# Design review of an antibody Fv against a Lachnospiraceae DUF3343 domain-containing protein

Target sequence: MHQMDYYYILAFENTRDAMTALSLSREQIRALIMPIPSDISSGCGLALRFPDSTEEQILSFCQKLDFPCTLYKMVTAKVNGRRAVTKLFQQQHS

Starting Fv: VH: EVQLQQSGAELVRPGALVKLSCKASGFIFTELFIHWVKQRPEQGLEWIGWIYAASGKTIYDPRFRGKASITADTSSNTAYLQLSSLTSEDAAVYYCATPKRGGGNRLEYWGQGTTLTVSA VL: DIQMTQSPSSLFASLGGKVTITCKASQDIQKFLAWFQHKPGKGPRLLIHYSKKLAPGIPSRFSGSGSGRDYSFSISNLEPEDIATYYCLQLFDYWTFGGGTKLEIK

Predicted complex (target, then binder):
């Protein structure tokens, strides 16, 4: 039984927004800053991973951000060196 | 123009079930979180829960689990609040609300409200 | 879950005056707090978000402040249109409204 069949990854347009999101996550949701996986196309080299939260909890956190970001679900297993990626949520500038 | 249009007033019997609707226009519906809020004069505003329209994922306040069920229909751009096993405690005005498209901590757009009356 | 204590439950004030309403959270909510105006027959109207940021189109006579657990909302230069019930909303963990403050103007 796999405990971590997939990763939840939040990607940003720039480093400032990634660090702001990390700061806002404190005492609210466990988030780990990490280099963006090569499986995900992004304009920024940093992302947040949410290891211990449900999709609904992560979506609740995403609602609180007011800058562009995209939430992905990425399967942990690689097939031909790549992980399958599904976009779960996207927020753009107003 | 952006608008949340709610269904009309409902008069129902105790123990019945009702489904209230909230139609979104002027939005990209799949980008919306639709929140539901209950308003009773003596208890003020109570948050019920939200649905993310793209995935159907929901969160509820614990006090409304088992009472409320929130769904969305992307083909009609409509969110629904279903209330079951109705009692006099459920008589209220119900609002739908959404933050700005895809973001912000702001419930900026609100429907006009739907009055639910529960009568024997 | 987070409890919100809003004070006072009702107010009387004079035109042109100033009122202040407070909300206290049961824990640090990191400025994830909004203020709403609610009039009968209409949906609530967002006034302030993130403790002190005015929503679009809201006059500067409305203001908010606070951090941690303690938050304040003020209306200056009171006008007849300000007769309403006001609510705080925390959205740090779930969404919880304060009990509301009914403002009447004489």
């Amino acid at each position: 039984m796999h405990q971590m069949d997939y990763y939840y990854i939040l990607a940003f347009e720039n480093t400032r927004d990634a660090m702001t999101a990390l700061s806002l996550s404190r005492e609210q949701i466990r988030a780990l800053i990490m280099p963006i996986p090569s499986d995900i196309s992004s304009g920024c080299g940093l992302a947040l991973r949410f290891p211990d939260s449900t999709e609904e909890q992560i979506l609740s956190f995403c609602q609180k951000l007011d800058f562009p970001c995209t939430l992905y679900k990425m399967v942990t297993a690689k097939v031909n060196g790549r992980r399958a990626v599904t976009k779960l949520f996207q927020q753009q500038h107003s | 123009e952006v608008q949340l249009q709610q269904s009309g007033a409902e008069l129902v019997r105790p123990g019945a079930l009702v489904k209230l609707s909230c139609k979104a226009s002027g939005f990209i519906f799949t980008e919306l979180f639709i929140h539901w809020v209950k308003q009773r004069p003596e208890q003020g505003l109570e948050w019920i829960g939200w649905i993310y329209a793209a995935s159907g994922k929901t969160i509820y306040d614990p006090r409304f689990r088992g009472k409320a069920s929130i769904t969305a229909d992307t083909s009609s751009n409509t969110a629904y609040l279903q209330l079951s096993s109705l009692t006099s405690e459920d008589a209220a005005v119900y609002y739908c609300a959404t933050p700005k498209r895809g973001g912000g901590n702001r419930l900026e757009y609100w429907g006009q409200g739907t009055t639910l009356t529960v009568s024997a | 879950d987070i409890q919100m204590t809003q004070s006072p439950s009702s107010l009387f004030a004079s035109l042109g005056g100033k009122v202040t309403i407070t909300c206290k959270a049961s824990q640090d909510i990191q400025k994830f707090l909004a203020w709403f105006q609610h009039k009968p027959g209409k949906g609530p109207r967002l006034l302030i978000h993130y403790s002190k940021k005015l929503a679009p189109g809201i006059p500067s006579r409305f203001s908010g402040s606070g951090s941690g657990r303690d938050y304040s909302f003020s209306i200056s230069n009171l006008e007849p249109e300000d007769i309403a019930t006001y609510y705080c909303l925390q959205l740090f963990d779930y969404w919880t409204f304060g009990g509301g403050t009914k403002l009447e103007i004489k």

Numbering is sequential along each chain. H: and L: mark the binder's heavy and light chains, and unprefixed residues belong to the target. All structures and binding outcomes here came from computation, not measurement.

The site spanned two helical stretches, L24 to Q28 and E55 to K64, along with a strand carrying F89 and neighbouring loops. At the start, H:F33, H:W50 and H:Y52 gathered around L59, while H:H35 hydrogen-bonded to Q63. CDR-H3 reached K64, L65 and S94, and the light chain bridged the two helical stretches.

1. The variant with G to R at position H:102 was predicted to bind more weakly than the reference, the best design so far. The CDR-H3 glycine had only grazed Q91. Arginine lay against H93 and S94, but H:K100 lost its hold on S94, so the long side chain may merely have traded contacts at the target's tail. It was not kept.

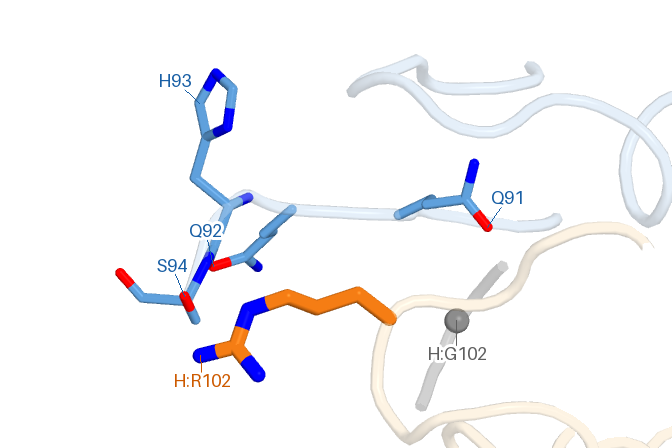
G to R at H:102 near Q91, Q92, H93 and S94, with the old side chain gray, the new one orange and target residues blue. Here and below, any dashes link polar atoms that lie close in one sampled model; some don't hold up in repeat predictions, and the text doesn't count them.

2. Where H to S at position H:35 and W to L at position L:95 were made, predicted affinity fell sharply. The histidine had hydrogen-bonded to Q63, and the tryptophan had covered S60 and Q63. The variant could not be placed reliably. Two smaller side chains plausibly left this patch unsupported, though their effects were not separated. Both were dropped.

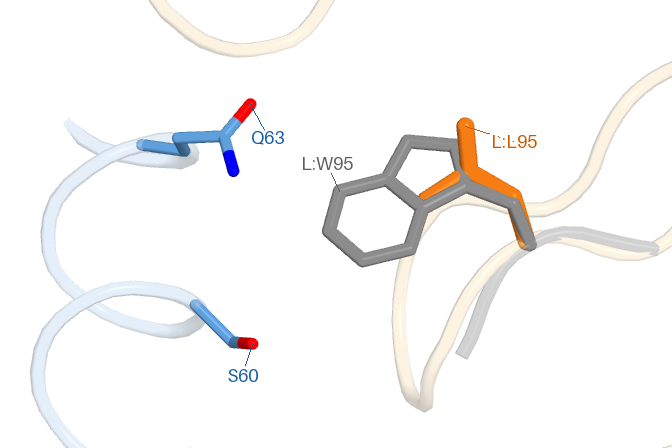
W to L at L:95, beside S60 and Q63.

3. The binder was changed by G to V at position H:104 and F to M at position L:32, and modelled binding was impaired. Valine lost the glycine's backbone hydrogen bond to L65, perhaps because a branched residue restricted the loop. Methionine still met L24 and K64, but the H:K100 contact and hydrogen bonds from L:Q30 and L:L91 disappeared. The reference stood.

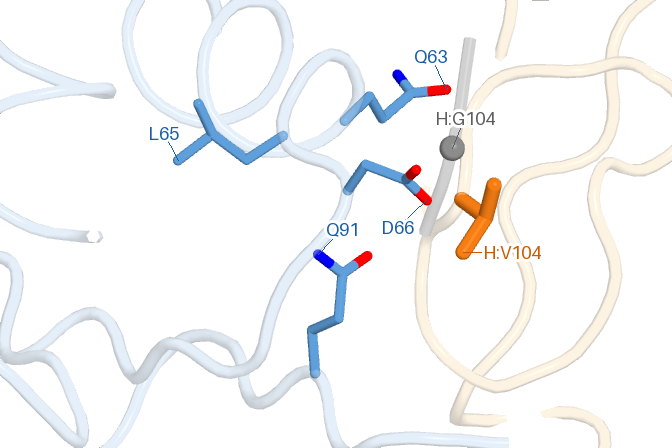
G to V at H:104, with Q63, L65, D66 and Q91.

4. For I to Y at position H:59, computed affinity was lower than the reference's. The CDR-H2 isoleucine had rested against E56. No dependable arrangement emerged for tyrosine in this background, so contacts could not explain the loss. Isoleucine stayed.

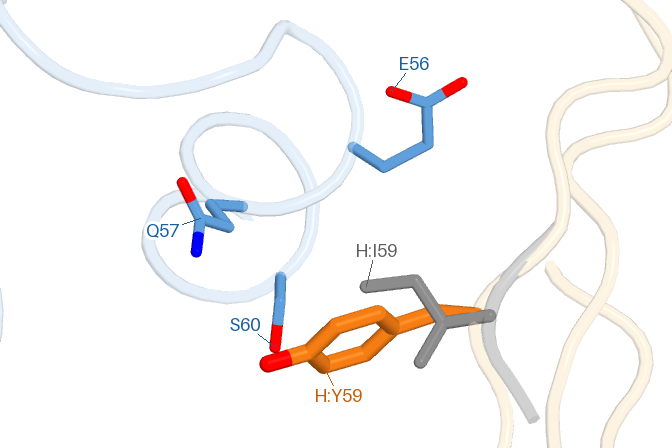
I to Y at H:59, near E56, Q57 and S60.

5. When F to W at position L:92 was introduced, the prediction was tighter binding. Tryptophan preserved this CDR-L3 position's packing against Q28 and backbone hydrogen bond to K64, reached L24 and E27, and added a backbone hydrogen bond to Q28. The larger ring's coverage apparently outweighed losing the H:K100 contact with S94 and the L:Q30 bond to R26. This became the reference.

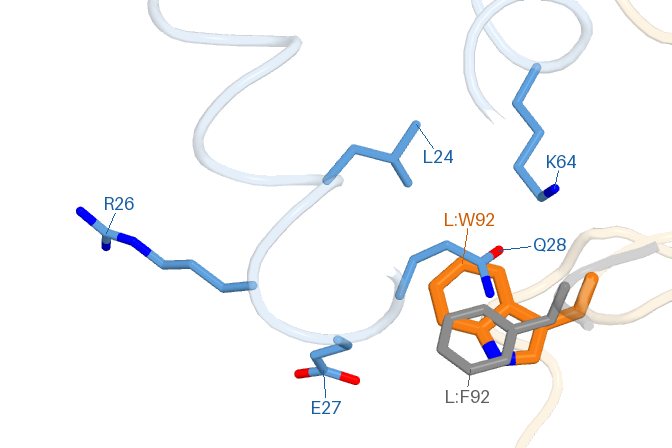
F to W at L:92, among L24, E27, Q28 and K64.

6. The variant with S to P at position H:55 and G to R at position H:103 was expected to bind far more weakly. The serine had just brushed L59, and the glycine had no lasting contact, so lost packing explained little. No trustworthy complex resulted. Either replacement might have distorted its loop, and neither was retained.

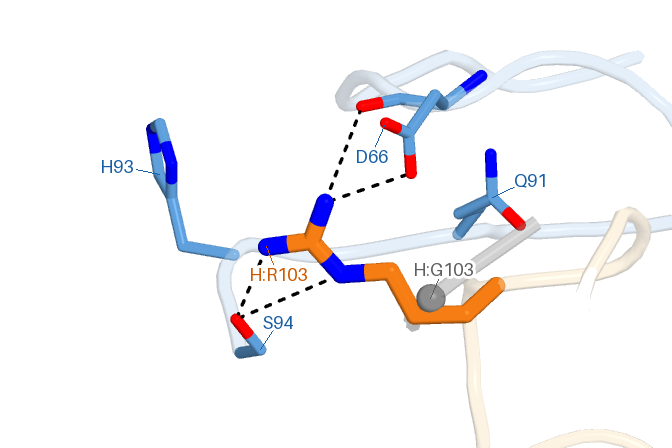
G to R at H:103, with D66, Q91, H93 and S94.

7. Where G to Y at position H:103 and Q to K at position L:30 were made, predicted affinity climbed. Tyrosine gave an idle CDR-H3 position packing against D66 and H93, while lysine turned a glancing contact with E27 into a salt bridge. The H:G104 backbone gained a hydrogen bond to Q91, and H:K57 lost its salt bridge to E56. Added surface, matched charge or both could have helped. The pair was carried forward.

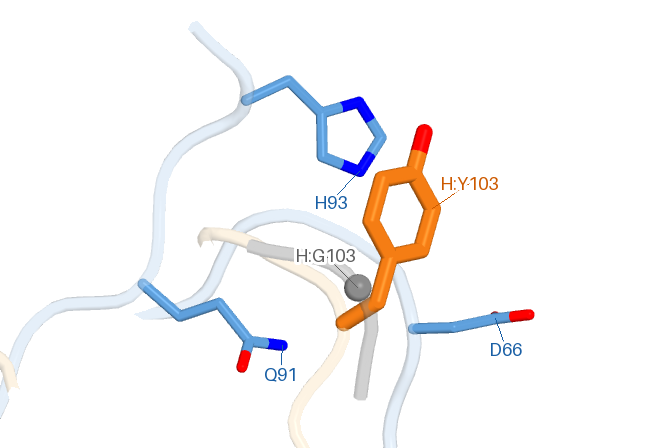
G to Y at H:103, beside D66, Q91 and H93.

8. The binder received F to M at position H:33 and N to W at position H:105, and a large impairment of modelled binding followed. The phenylalanine had touched L59, Q63 and F89, and the asparagine had hydrogen-bonded to the backbones of Q63 and K64. The variant's placement was uncertain, leaving both a missing ring and a crowded loop as possible causes. Both replacements were discarded.

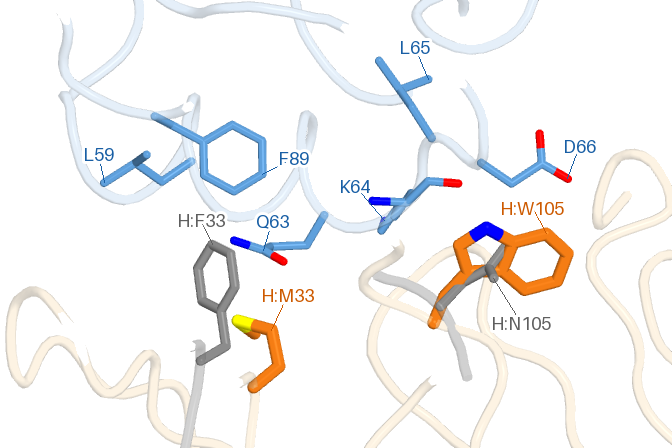
F to M at H:33 and N to W at H:105, with L59, Q63, K64 and F89.

9. For T to P at position H:58 with F to E at position L:32, computed affinity was far lower, and no reliable binding geometry emerged. The threonine had scarcely met E56, whereas the phenylalanine had lain against L24 and K64. Proline may have strained CDR-H2, or a carboxylate may have been costly beside the nonpolar L24. The reference was unchanged.

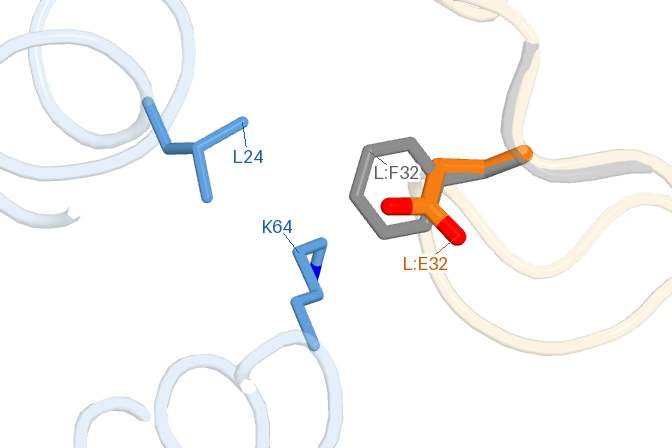
F to E at L:32, next to L24 and K64.

10. When F to V at position H:33 and Y to P at position H:103 were introduced, the prediction was much looser binding. They removed one ring from L59, Q63 and F89 and another from D66 and H93. The complex was poorly defined, but neither compact substitute seemed likely to reach as far. Neither was kept.

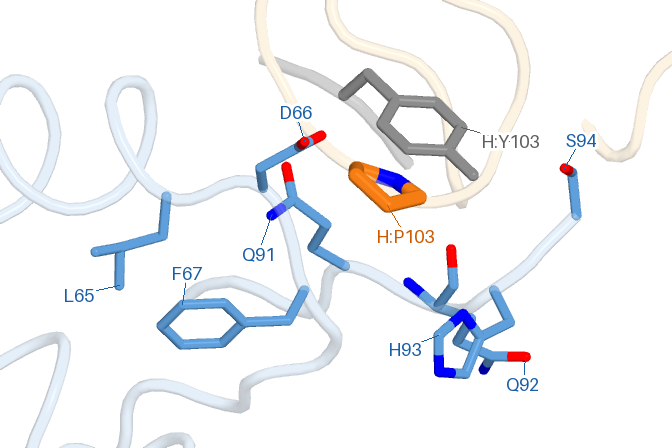
Y to P at H:103, near D66, F67, Q91 and H93.

11. The variant with K to S at position H:57 and I to Y at position H:59 was predicted to bind more strongly, and became the reference. Lysine had stretched across E55, E56 and L59; serine hydrogen-bonded to E55 and still touched E56. Tyrosine added S60 to the isoleucine's E56 contact. Nearby, H:W50 reached E56, H:S55 bonded to E55, and H:Y52 bonded to the L88 backbone. The shorter serine may have let CDR-H2 accommodate the tyrosine disfavored in step 4, although the reference had also changed since then.

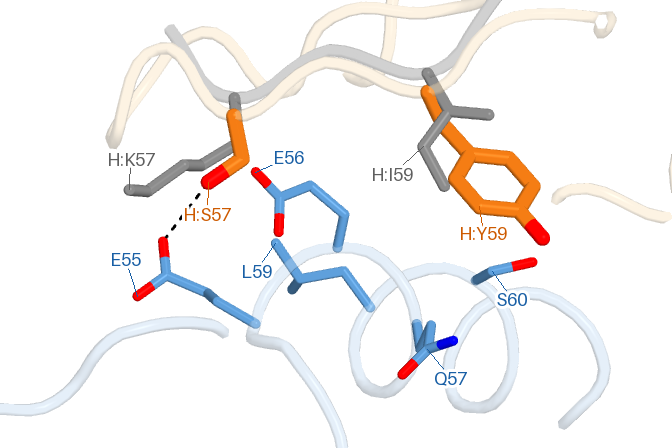
K to S at H:57 and I to Y at H:59, along E55, E56, L59 and S60.

12. Where G to R at position H:102 and L to S at position L:91 were made, predicted affinity was roughly preserved. Arginine only skimmed Q91 and Q92, and serine, like leucine, hardly engaged K64. H:H35 and L:W95 lost their Q63 contacts without evident net cost. The reference stayed.

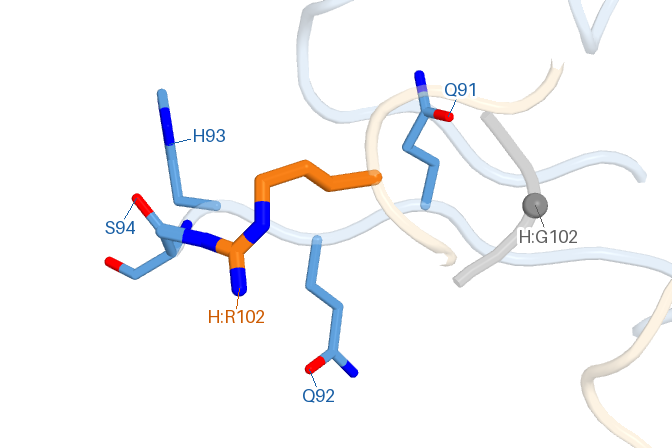
G to R at H:102, with Q91, Q92, H93 and S94.

13. The binder was changed by G to R at position H:102 and K to N at position L:31, with essentially no net effect on modelled binding. Arginine remained marginal at Q91, and neither residue at L:31 held a steady contact, which fitted peripheral roles. L:W95 again lost its packing against Q63. The pair was not adopted.

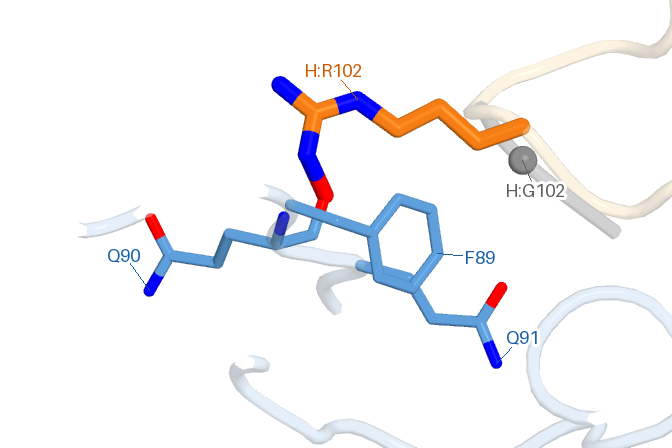
G to R at H:102, near F89, Q90 and Q91.

14. For K to V at position H:100, computed affinity was similar to the reference's. The lysine had by then only a faint contact with S94, so there was probably little to lose when valine made none. H:Y103 regained packing against H93, while H:H35 lost its bond to Q63. Lysine was retained.

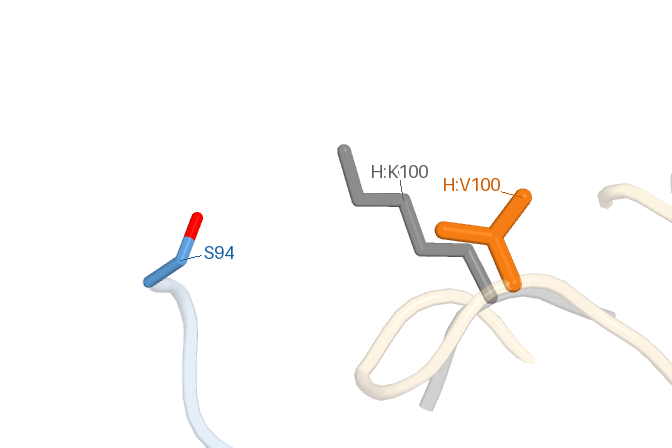
K to V at H:100, shown with S94.

15. When S to W at position H:55 was introduced, the prediction was far looser binding. The serine had hydrogen-bonded to E55, and the variant found no convincing fit. Tryptophan removed that hydroxyl and presumably crowded this part of CDR-H2. It was rejected.

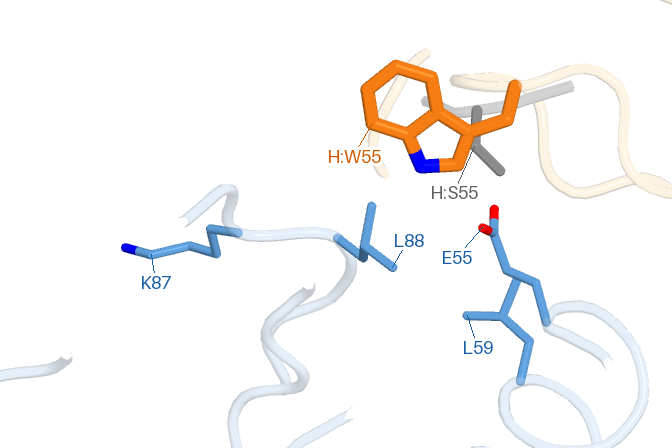
S to W at H:55, among E55, L59, K87 and L88.

The best design came from step 11 and was predicted to bind far better than the start, through a confidently modelled interface. It carried H:S57, H:Y59, H:Y103, L:K30 and L:W92.

Final Fv: VH: EVQLQQSGAELVRPGALVKLSCKASGFIFTELFIHWVKQRPEQGLEWIGWIYAASGSTYYDPRFRGKASITADTSSNTAYLQLSSLTSEDAAVYYCATPKRGYGNRLEYWGQGTTLTVSA VL: DIQMTQSPSSLFASLGGKVTITCKASQDIKKFLAWFQHKPGKGPRLLIHYSKKLAPGIPSRFSGSGSGRDYSFSISNLEPEDIATYYCLQLWDYWTFGGGTKLEIK

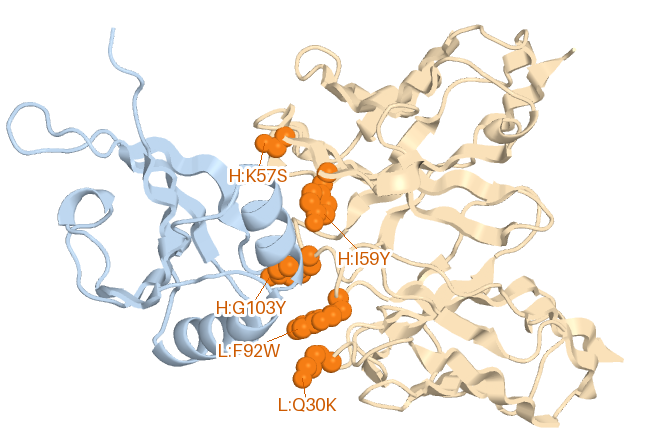
The final complex, with the target pale blue, the binder pale orange and side chains differing from the start as orange spheres.

Overall, the predictions favored aromatic coverage of the helices: H:F33, H:W50 and H:Y52 around L59, H:Y59 over E56 and S60, L:W95 at Q63, and L:F32 and L:W92 around L24. H:Y103 extended that coverage to D66 and Q91. Only L:W92 was isolated as a gain; the other retained replacements arrived in pairs.

At the acidic residues, the favored design placed small hydroxyl groups, H:S55 and H:S57, against E55, and paired L:K30 with E27 and L:K53 with D66. Positions H:100, L:31 and L:91 seemed tolerant, while arginine at H:102 never accompanied a gain.

The predictions argued most directly against bulk at H:55. Less certainly, because the evidence came from paired replacements, they disfavored prolines in CDR-H2 or CDR-H3, removing rings at H:33, H:35, L:32 or L:95, and enlarging H:G104 or H:N105, where compact residues had bonded to the target's backbone.